Side-chain swaps in a minibinder against a GIY-YIG nuclease family protein

The site on this GIY-YIG nuclease family protein from Rhodobacterales poses a mixed chemical problem. A helix exposes phenylalanine and methionine among arginines and small polar residues, and the adjoining loop carries both charges. A binder must cover the greasy groups while accommodating their polar neighbors. All structures and outcomes here were computed, and none was measured in an assay.

Target sequence: MAIDRRAARAAWKQRDEIWTIYAARTGGQVWVGVTRDVEAIRNRLSFTLRMQDCRTKGMQAAWDGNLEIEALEELDPTLSPMARRDTAQERRDHWCETLGATAIEA

Starting binder, 63 residues: SSEERFRAALARLRKAVRRYRRRYGLRAAIQGAIEYLEYKAARLPPRIRRLAERIIRALRRLQ

A model of the two together, with the target as the first chain:
């Protein structure tokens, strides 16, 4: 089965537009952030922690050698760019409150 | 100096890539290195940032 490289490249780019609210867990603490790629953020946070260079508030100090990432909610992809940014912040704050978590600002 | 600190970070990153590759595979290790460098580059002086960006481009070609 041959894969059209142009179609595959387009699908790759559309994946970047699906925003996900996620929880990051380590050391018995929880953080909530927004990402366009859960696998990428898992690898980014994991490497940053292993490099002892994580600037997410409190995460480096809490890090116990393990990091769990959980997708909590995918945002509606039909939202306008402005509505999506506003919704992402509202949903992140909702999940922070629900889970007793610290918000990840970036 | 900032350049010396960046070189030291690259040496540590190389070790981290090797260990991460062994546990999670090459693709995840390259992606993790790229993500870390992009995170770091935003906080580097312009001269050093350009070096980090060249490294990132090289890593992206391996994906």
């Amino acid at each position: 089965m041959a894969i059209d490289r142009r179609a595959a490249r387009a699908a790759w780019k559309q994946r970047d537009e699906i925003w996900t609210i996620y929880a990051a867990r380590t050391g018995g603490q929880v953080w909530v952030g927004v990402t366009r790629d859960v696998e990428a953020i898992r690898n980014r946070l994991s490497f940053t922690l292993r490099m002892q260079d994580c600037r997410t508030k409190g995460m480096q100090a809490a890090w116990d050698g393990n990091l769990e990432i959980e997708a909590l909610e995918e945002l509606d992809p039909t939202l306008s760019p402005m509505a999506r940014r506003d919704t992402a912040q509202e949903r992140r704050d909702h999940w922070c409150e629900t889970l007793g978590a610290t918000a990840i600002e970036a | 100096s900032s350049e010396e600190r960046f070189r030291a970070a690259l040496a540590r990153l190389r070790k981290a890539v090797r260990r991460y590759r062994r546990r999670y595979g090459l693709r995840a290790a390259i992606q993790g290195a790229i993500e870390y460098l992009e995170y770091k580059a935003a906080r580097l002086p312009p001269r050093i940032r350009r070096l980090a960006e060249r490294i990132i481009r090289a890593l992206r070609r391996l994906q």

Each variant was built on and compared with the reference, the best design up to that point. Target residues are identified as such, and all others belong to the binder.

Variant 1. A16K replaced an alanine in helix 1 that lay against target F47. The calculation strongly disfavored the swap, and the starting design remained the reference. No reliable pose emerged. A long, charged lysine probably fit poorly beside the aromatic ring and near target R50.

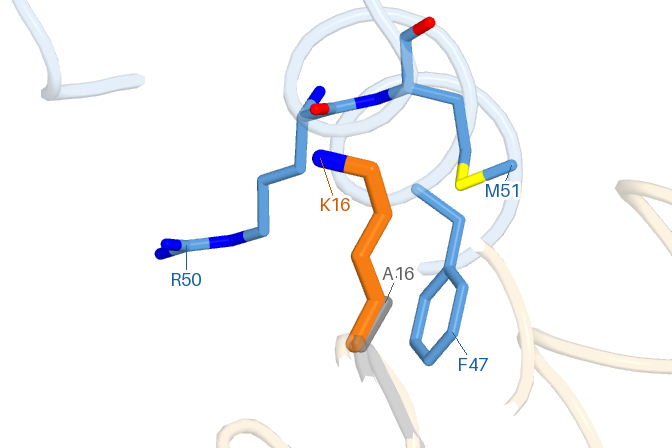
A16K overlaid on the earlier pose near target F47, R50 and M51, with the old side chain gray, the new one orange and target residues blue. In every panel, a dashed line is a polar contact in that particular model; only those that persist from model to model count as bonds in the text.

Variant 2. A9M, Y20L and Y39L were combined. A9 had grazed target M51, while Y20 had hydrogen-bonded to target N43 and leaned on S46, F47 and R50. Y39, in helix 2, had contacted target R44, T48 and R55, hydrogen-bonding to the R55 backbone. This variant was less likely to bind, by the model, and was dropped. Its placement was uncertain. Losing both tyrosine hydroxyls may have mattered, but no swap was isolated.

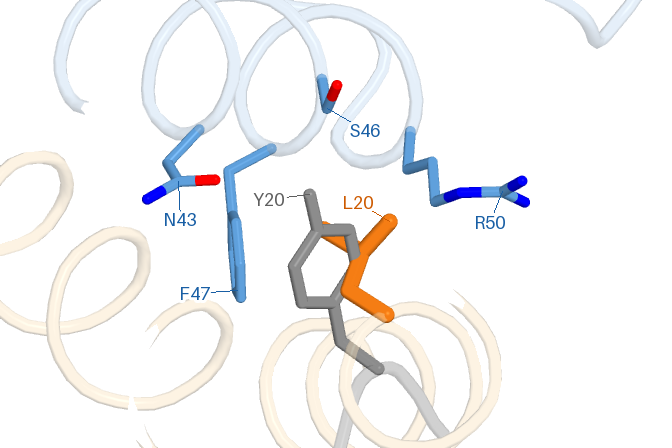
Y20L with target N43, S46, F47 and R50.

Variant 3. R19E reversed the charge of a helix 1 residue that had no lasting contact with the target. The calculation favored it, making it the reference. E19 formed a salt bridge with target R50. Elsewhere, A16 reached target R50, R23 hydrogen-bonded to target N66 and Y24 met target R42, although Y39 lost its packing against target R55. An acid plausibly suited this arginine-rich edge better than another positive charge.

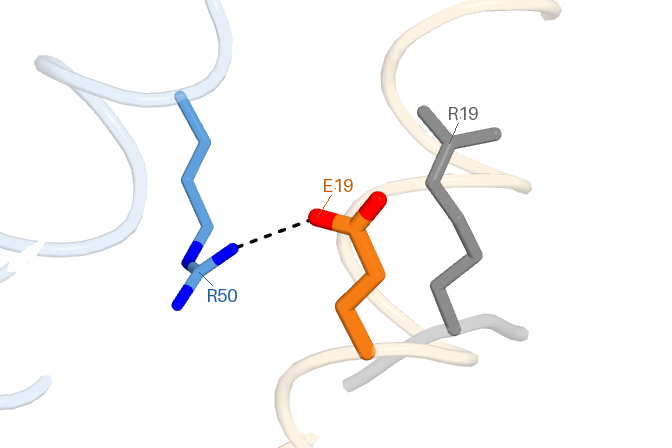
R19E with target R50.

Variant 4. R12F, Y24R and K40E altered residues that had, respectively, rested on target M51, rested on target R42 and formed a salt bridge with target D53. By the model, binding became much less likely, and the swaps were discarded. No dependable complex was predicted. Two swaps put like charges near former partners, so repulsion was a possible cause, though blame could not be assigned.

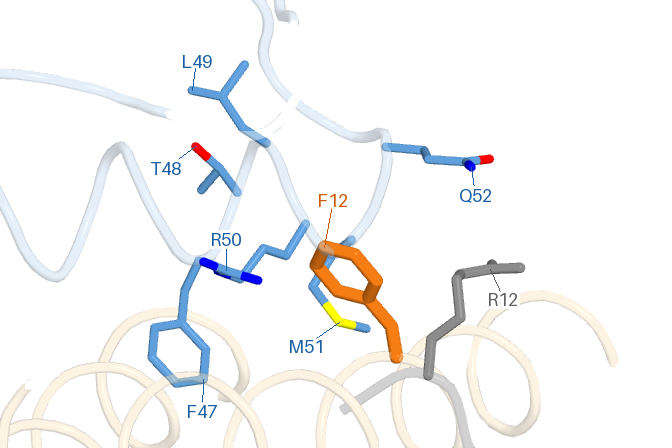
R12F overlaid on the earlier pose near target F47, R50, M51 and Q52.

Variant 5. L13V shortened a side chain lying on target F47 and M51. It came with E35Q, where the glutamate had brushed target A40 and R44, and I48L, at a helix 3 position with no steady target contact. The set was heavily disfavored by the calculation and was not kept. The binder had no well-defined pose, and the earlier contacts did not explain why such conservative changes cost so much.

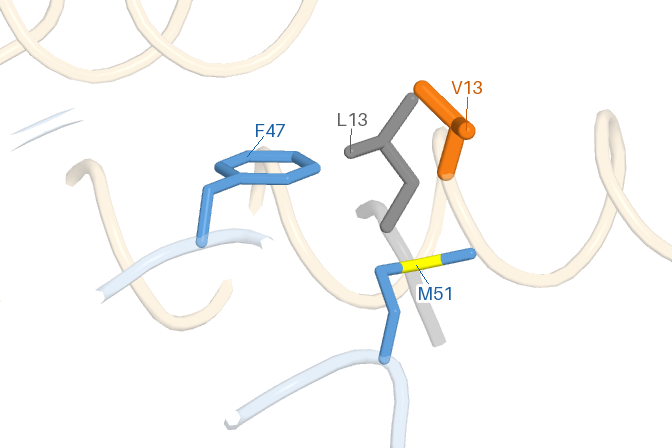
L13V with target F47 and M51.

Variant 6. E19K put a base in place of the glutamate paired with target R50. The model rated it less likely to bind, so E19 stayed. K19 made no persistent contact, and the contacts of A16 with target R50 and Y24 with target R42 disappeared. This mirrored variant 3 and suggested that charge mattered here.

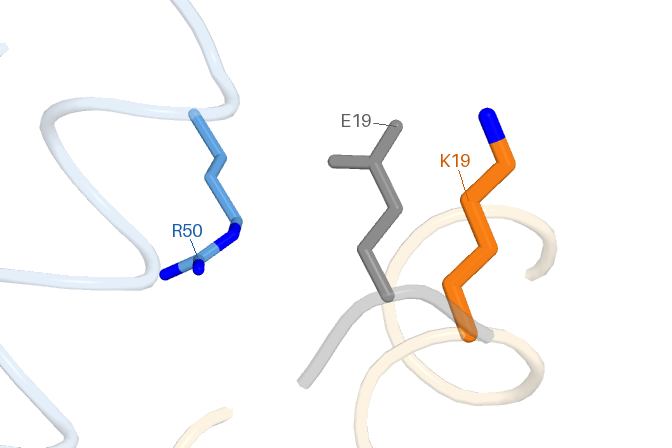
E19K with target R50.

Variant 7. Q31D changed a helix 2 glutamine that only skimmed target N43 in the reference. The calculation was essentially indifferent, and the reference stood. D31 also skimmed that asparagine, while Y24 lost its packing on target R42 and Y36 its packing on target D53. So marginal a contact apparently accommodated either polar side chain.

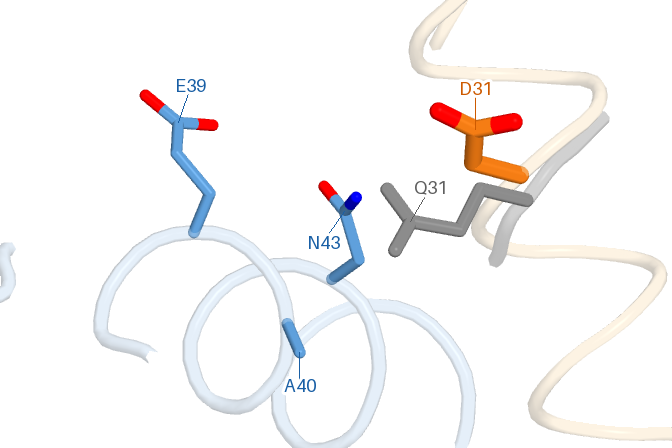
Q31D with target E39, A40 and N43.

Variant 8. Y20S, A29W and K40D were made together. Y20 had hydrogen-bonded to target N43 and covered S46 and F47, A29 had just reached target F47, and K40 had paired with target D53. The model found binding far less likely, and none was retained. No credible pose was obtained. Lost packing, crowding by tryptophan and repulsion between aspartates were all possible explanations.

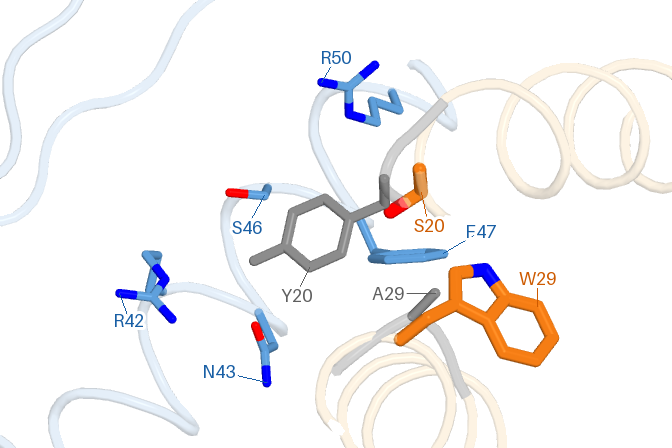
Y20S and A29W overlaid on the earlier pose near target N43, S46, F47 and R50.

Variant 9. E35M substituted a nonpolar chain for the glutamate that lightly touched target A40 and R44. It was disfavored by the calculation and set aside. M35 actually packed more fully on both residues, so contact alone did not explain the result. A polar tip may have suited the neighborhood of the arginine better.

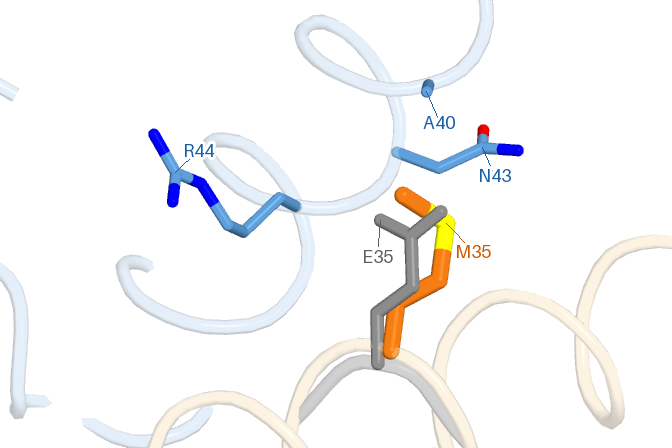
E35M with target A40, N43 and R44.

Variant 10. A16V enlarged the alanine that now touched target F47 and R50. The model judged this variant much more likely to bind, and it became the reference. V16 kept both contacts and added target M51. R12 gained a hydrogen bond to the backbone of target R50, Q31 met target A40 and Y39 met target T48. The gain came despite loss of the E19 salt bridge and of the R23 and Y24 contacts from variant 3. Valine probably filled out the hydrophobic patch without the length or charge of lysine.

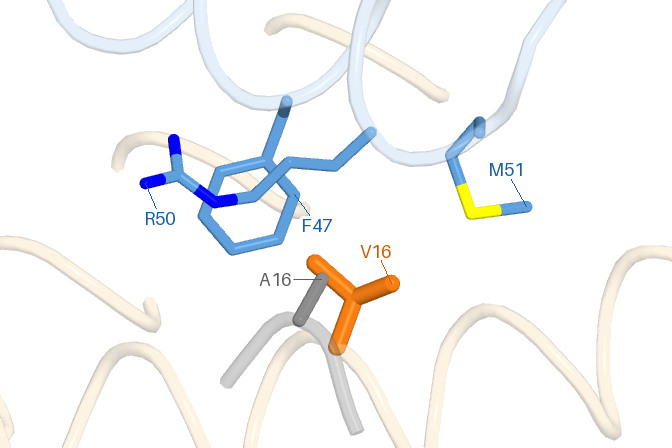
A16V with target F47, R50 and M51.

Variant 11. A9S, R12M and Q31H were combined. A9 had grazed target M51, R12 had lain on that methionine while hydrogen-bonding to the target R50 backbone, and Q31 had touched target A40 and hydrogen-bonded to N43. The calculation disfavored the trio, leaving the reference unchanged. S9 and H31 preserved the old contacts, but M12 kept only the packing. That missing hydrogen bond may have contributed, as may a lost salt bridge between binder R43 and target D53.

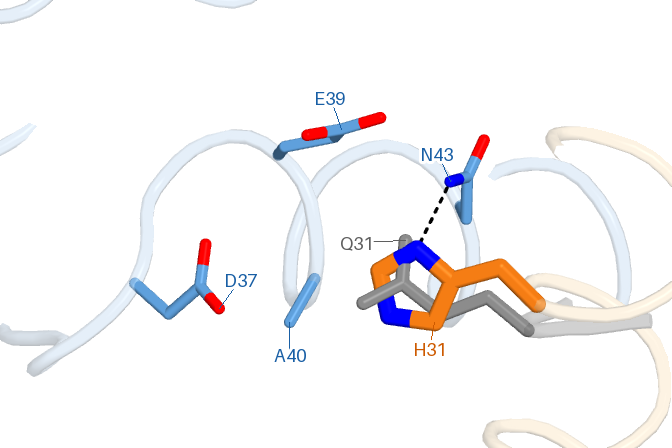
Q31H with target D37, E39, A40 and N43.

Variant 12. L13V and E35Q were tried again, this time with Y20E. L13 had rested on target F47 and M51, and E35 on target R44. Y20 had spanned target N43, S46, F47 and R50, hydrogen-bonding to N43. Binding was more likely, by the model, and all three swaps entered the reference. V13 kept the leucine's contacts, and Q35 added a hydrogen bond to the target A40 backbone. E20 gave up target N43 but hydrogen-bonded to S46 and formed a salt bridge with R50, while Y24 regained target R42. The new polar pairings plausibly helped, although credit could not be divided. The contrast with variant 5 suggested that the effects of V13 and Q35 depended on their company.

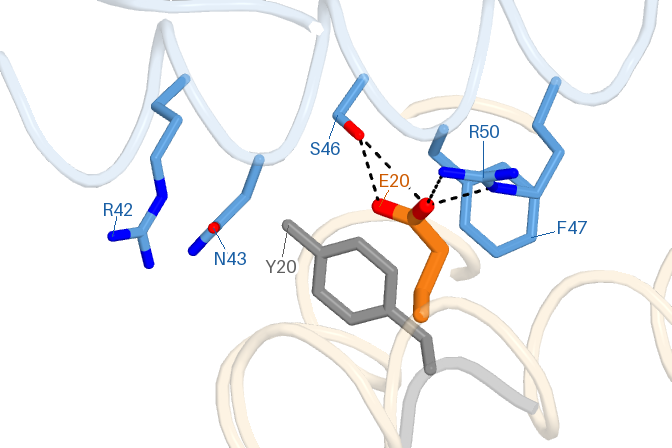
Y20E with target N43, S46, F47 and R50.

Variant 13. E19R restored the original arginine where glutamate now lay against target R50. The calculation sharply disfavored the reversal, and E19 was kept. R19 brought positive charge close to that arginine, and E20, Y24 and Q31 lost their packing on target S46, R42 and A40, respectively. Repulsion was the likely cause, consistent with both earlier swaps at this position.

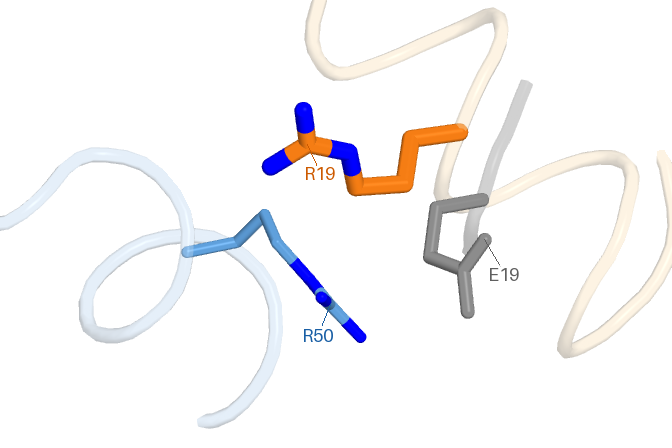
E19R with target R50.

Variant 14. E20D removed one methylene from the glutamate that hydrogen-bonded to target S46, packed on F47 and paired with R50. The shorter acid was far less likely to bind, by the model, and was rejected. The pose was unresolved. Because the charge was unchanged, glutamate's reach was probably needed to engage these partners together.

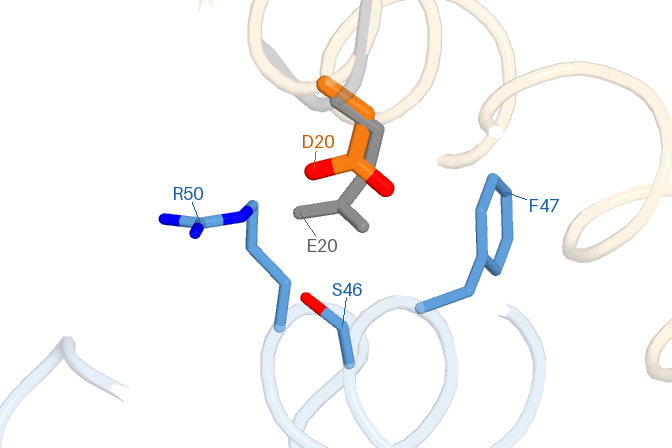
E20D overlaid on the earlier pose near target S46, F47 and R50.

Variant 15. Y24T replaced the helix 1 ring lying against target R42. This swap was strongly disfavored by the calculation, so tyrosine remained. T24 made no stable contact, E20 lost its packing on target S46 and F47, and R23 lost a hydrogen bond to target N66. The ring may have steadied this end of the helix, since its contact with the arginine alone had been dispensable in variant 10.

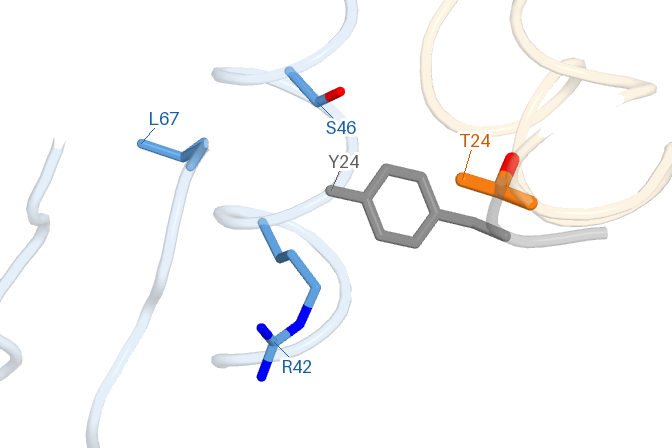
Y24T with target R42, S46 and L67.

Variant 16. A9M, Q31D and Y39W were introduced together. A9 had grazed target M51, Q31 had touched target A40 and hydrogen-bonded to N43, and Y39 had hydrogen-bonded to target R55. The calculation favored the combination, which became the reference. M9 remained peripheral, D31 packed against and hydrogen-bonded to target N43, and W39 lay on target D53 and R55. The broad indole may have suited this loop, but its contribution was not isolated, and Q31D had been neutral only in an earlier background.

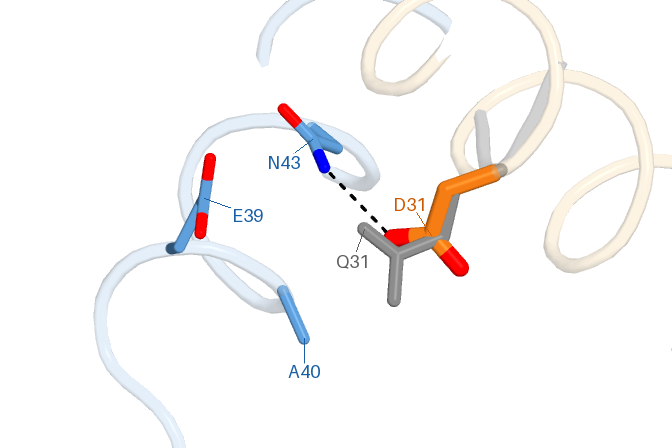
Q31D with target E39, A40 and N43.

Variant 16 was the best design overall, carrying A9M, L13V, A16V, R19E, Y20E, Q31D, E35Q and Y39W. Its interface was predicted with confidence, and by the model it was far more likely to bind than the starting design.

Final binder: SSEERFRAMLARVRKVVREERRRYGLRAAIDGAIQYLEWKAARLPPRIRRLAERIIRALRRLQ

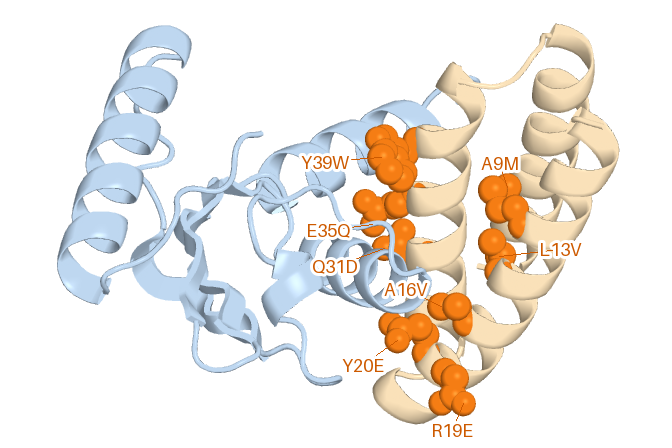
The final complex, with the target pale blue, the binder pale orange and side chains that differ from the start as orange spheres.

The predictions favored a compact hydrophobic center over target F47 and M51, supplied by V13, V16, V17, A33 and Y36, with valine at 16 the clearest single gain. Beside it, they favored glutamates at 19 and 20 facing target R50, and tyrosine at 24 by target R42. With less direct evidence, they favored R12 against target M51 and its backbone, polar residues at 31 and 35 along target A40, N43 and R44, a large aromatic at 39 on target R55, and K40 paired with target D53. The swaps to avoid, by the model, were lysine at 16, either lysine or arginine at 19, the shorter acid at 20, threonine at 24 and methionine at 35. Acids at 40 were also suspect, although they were tried only in combination.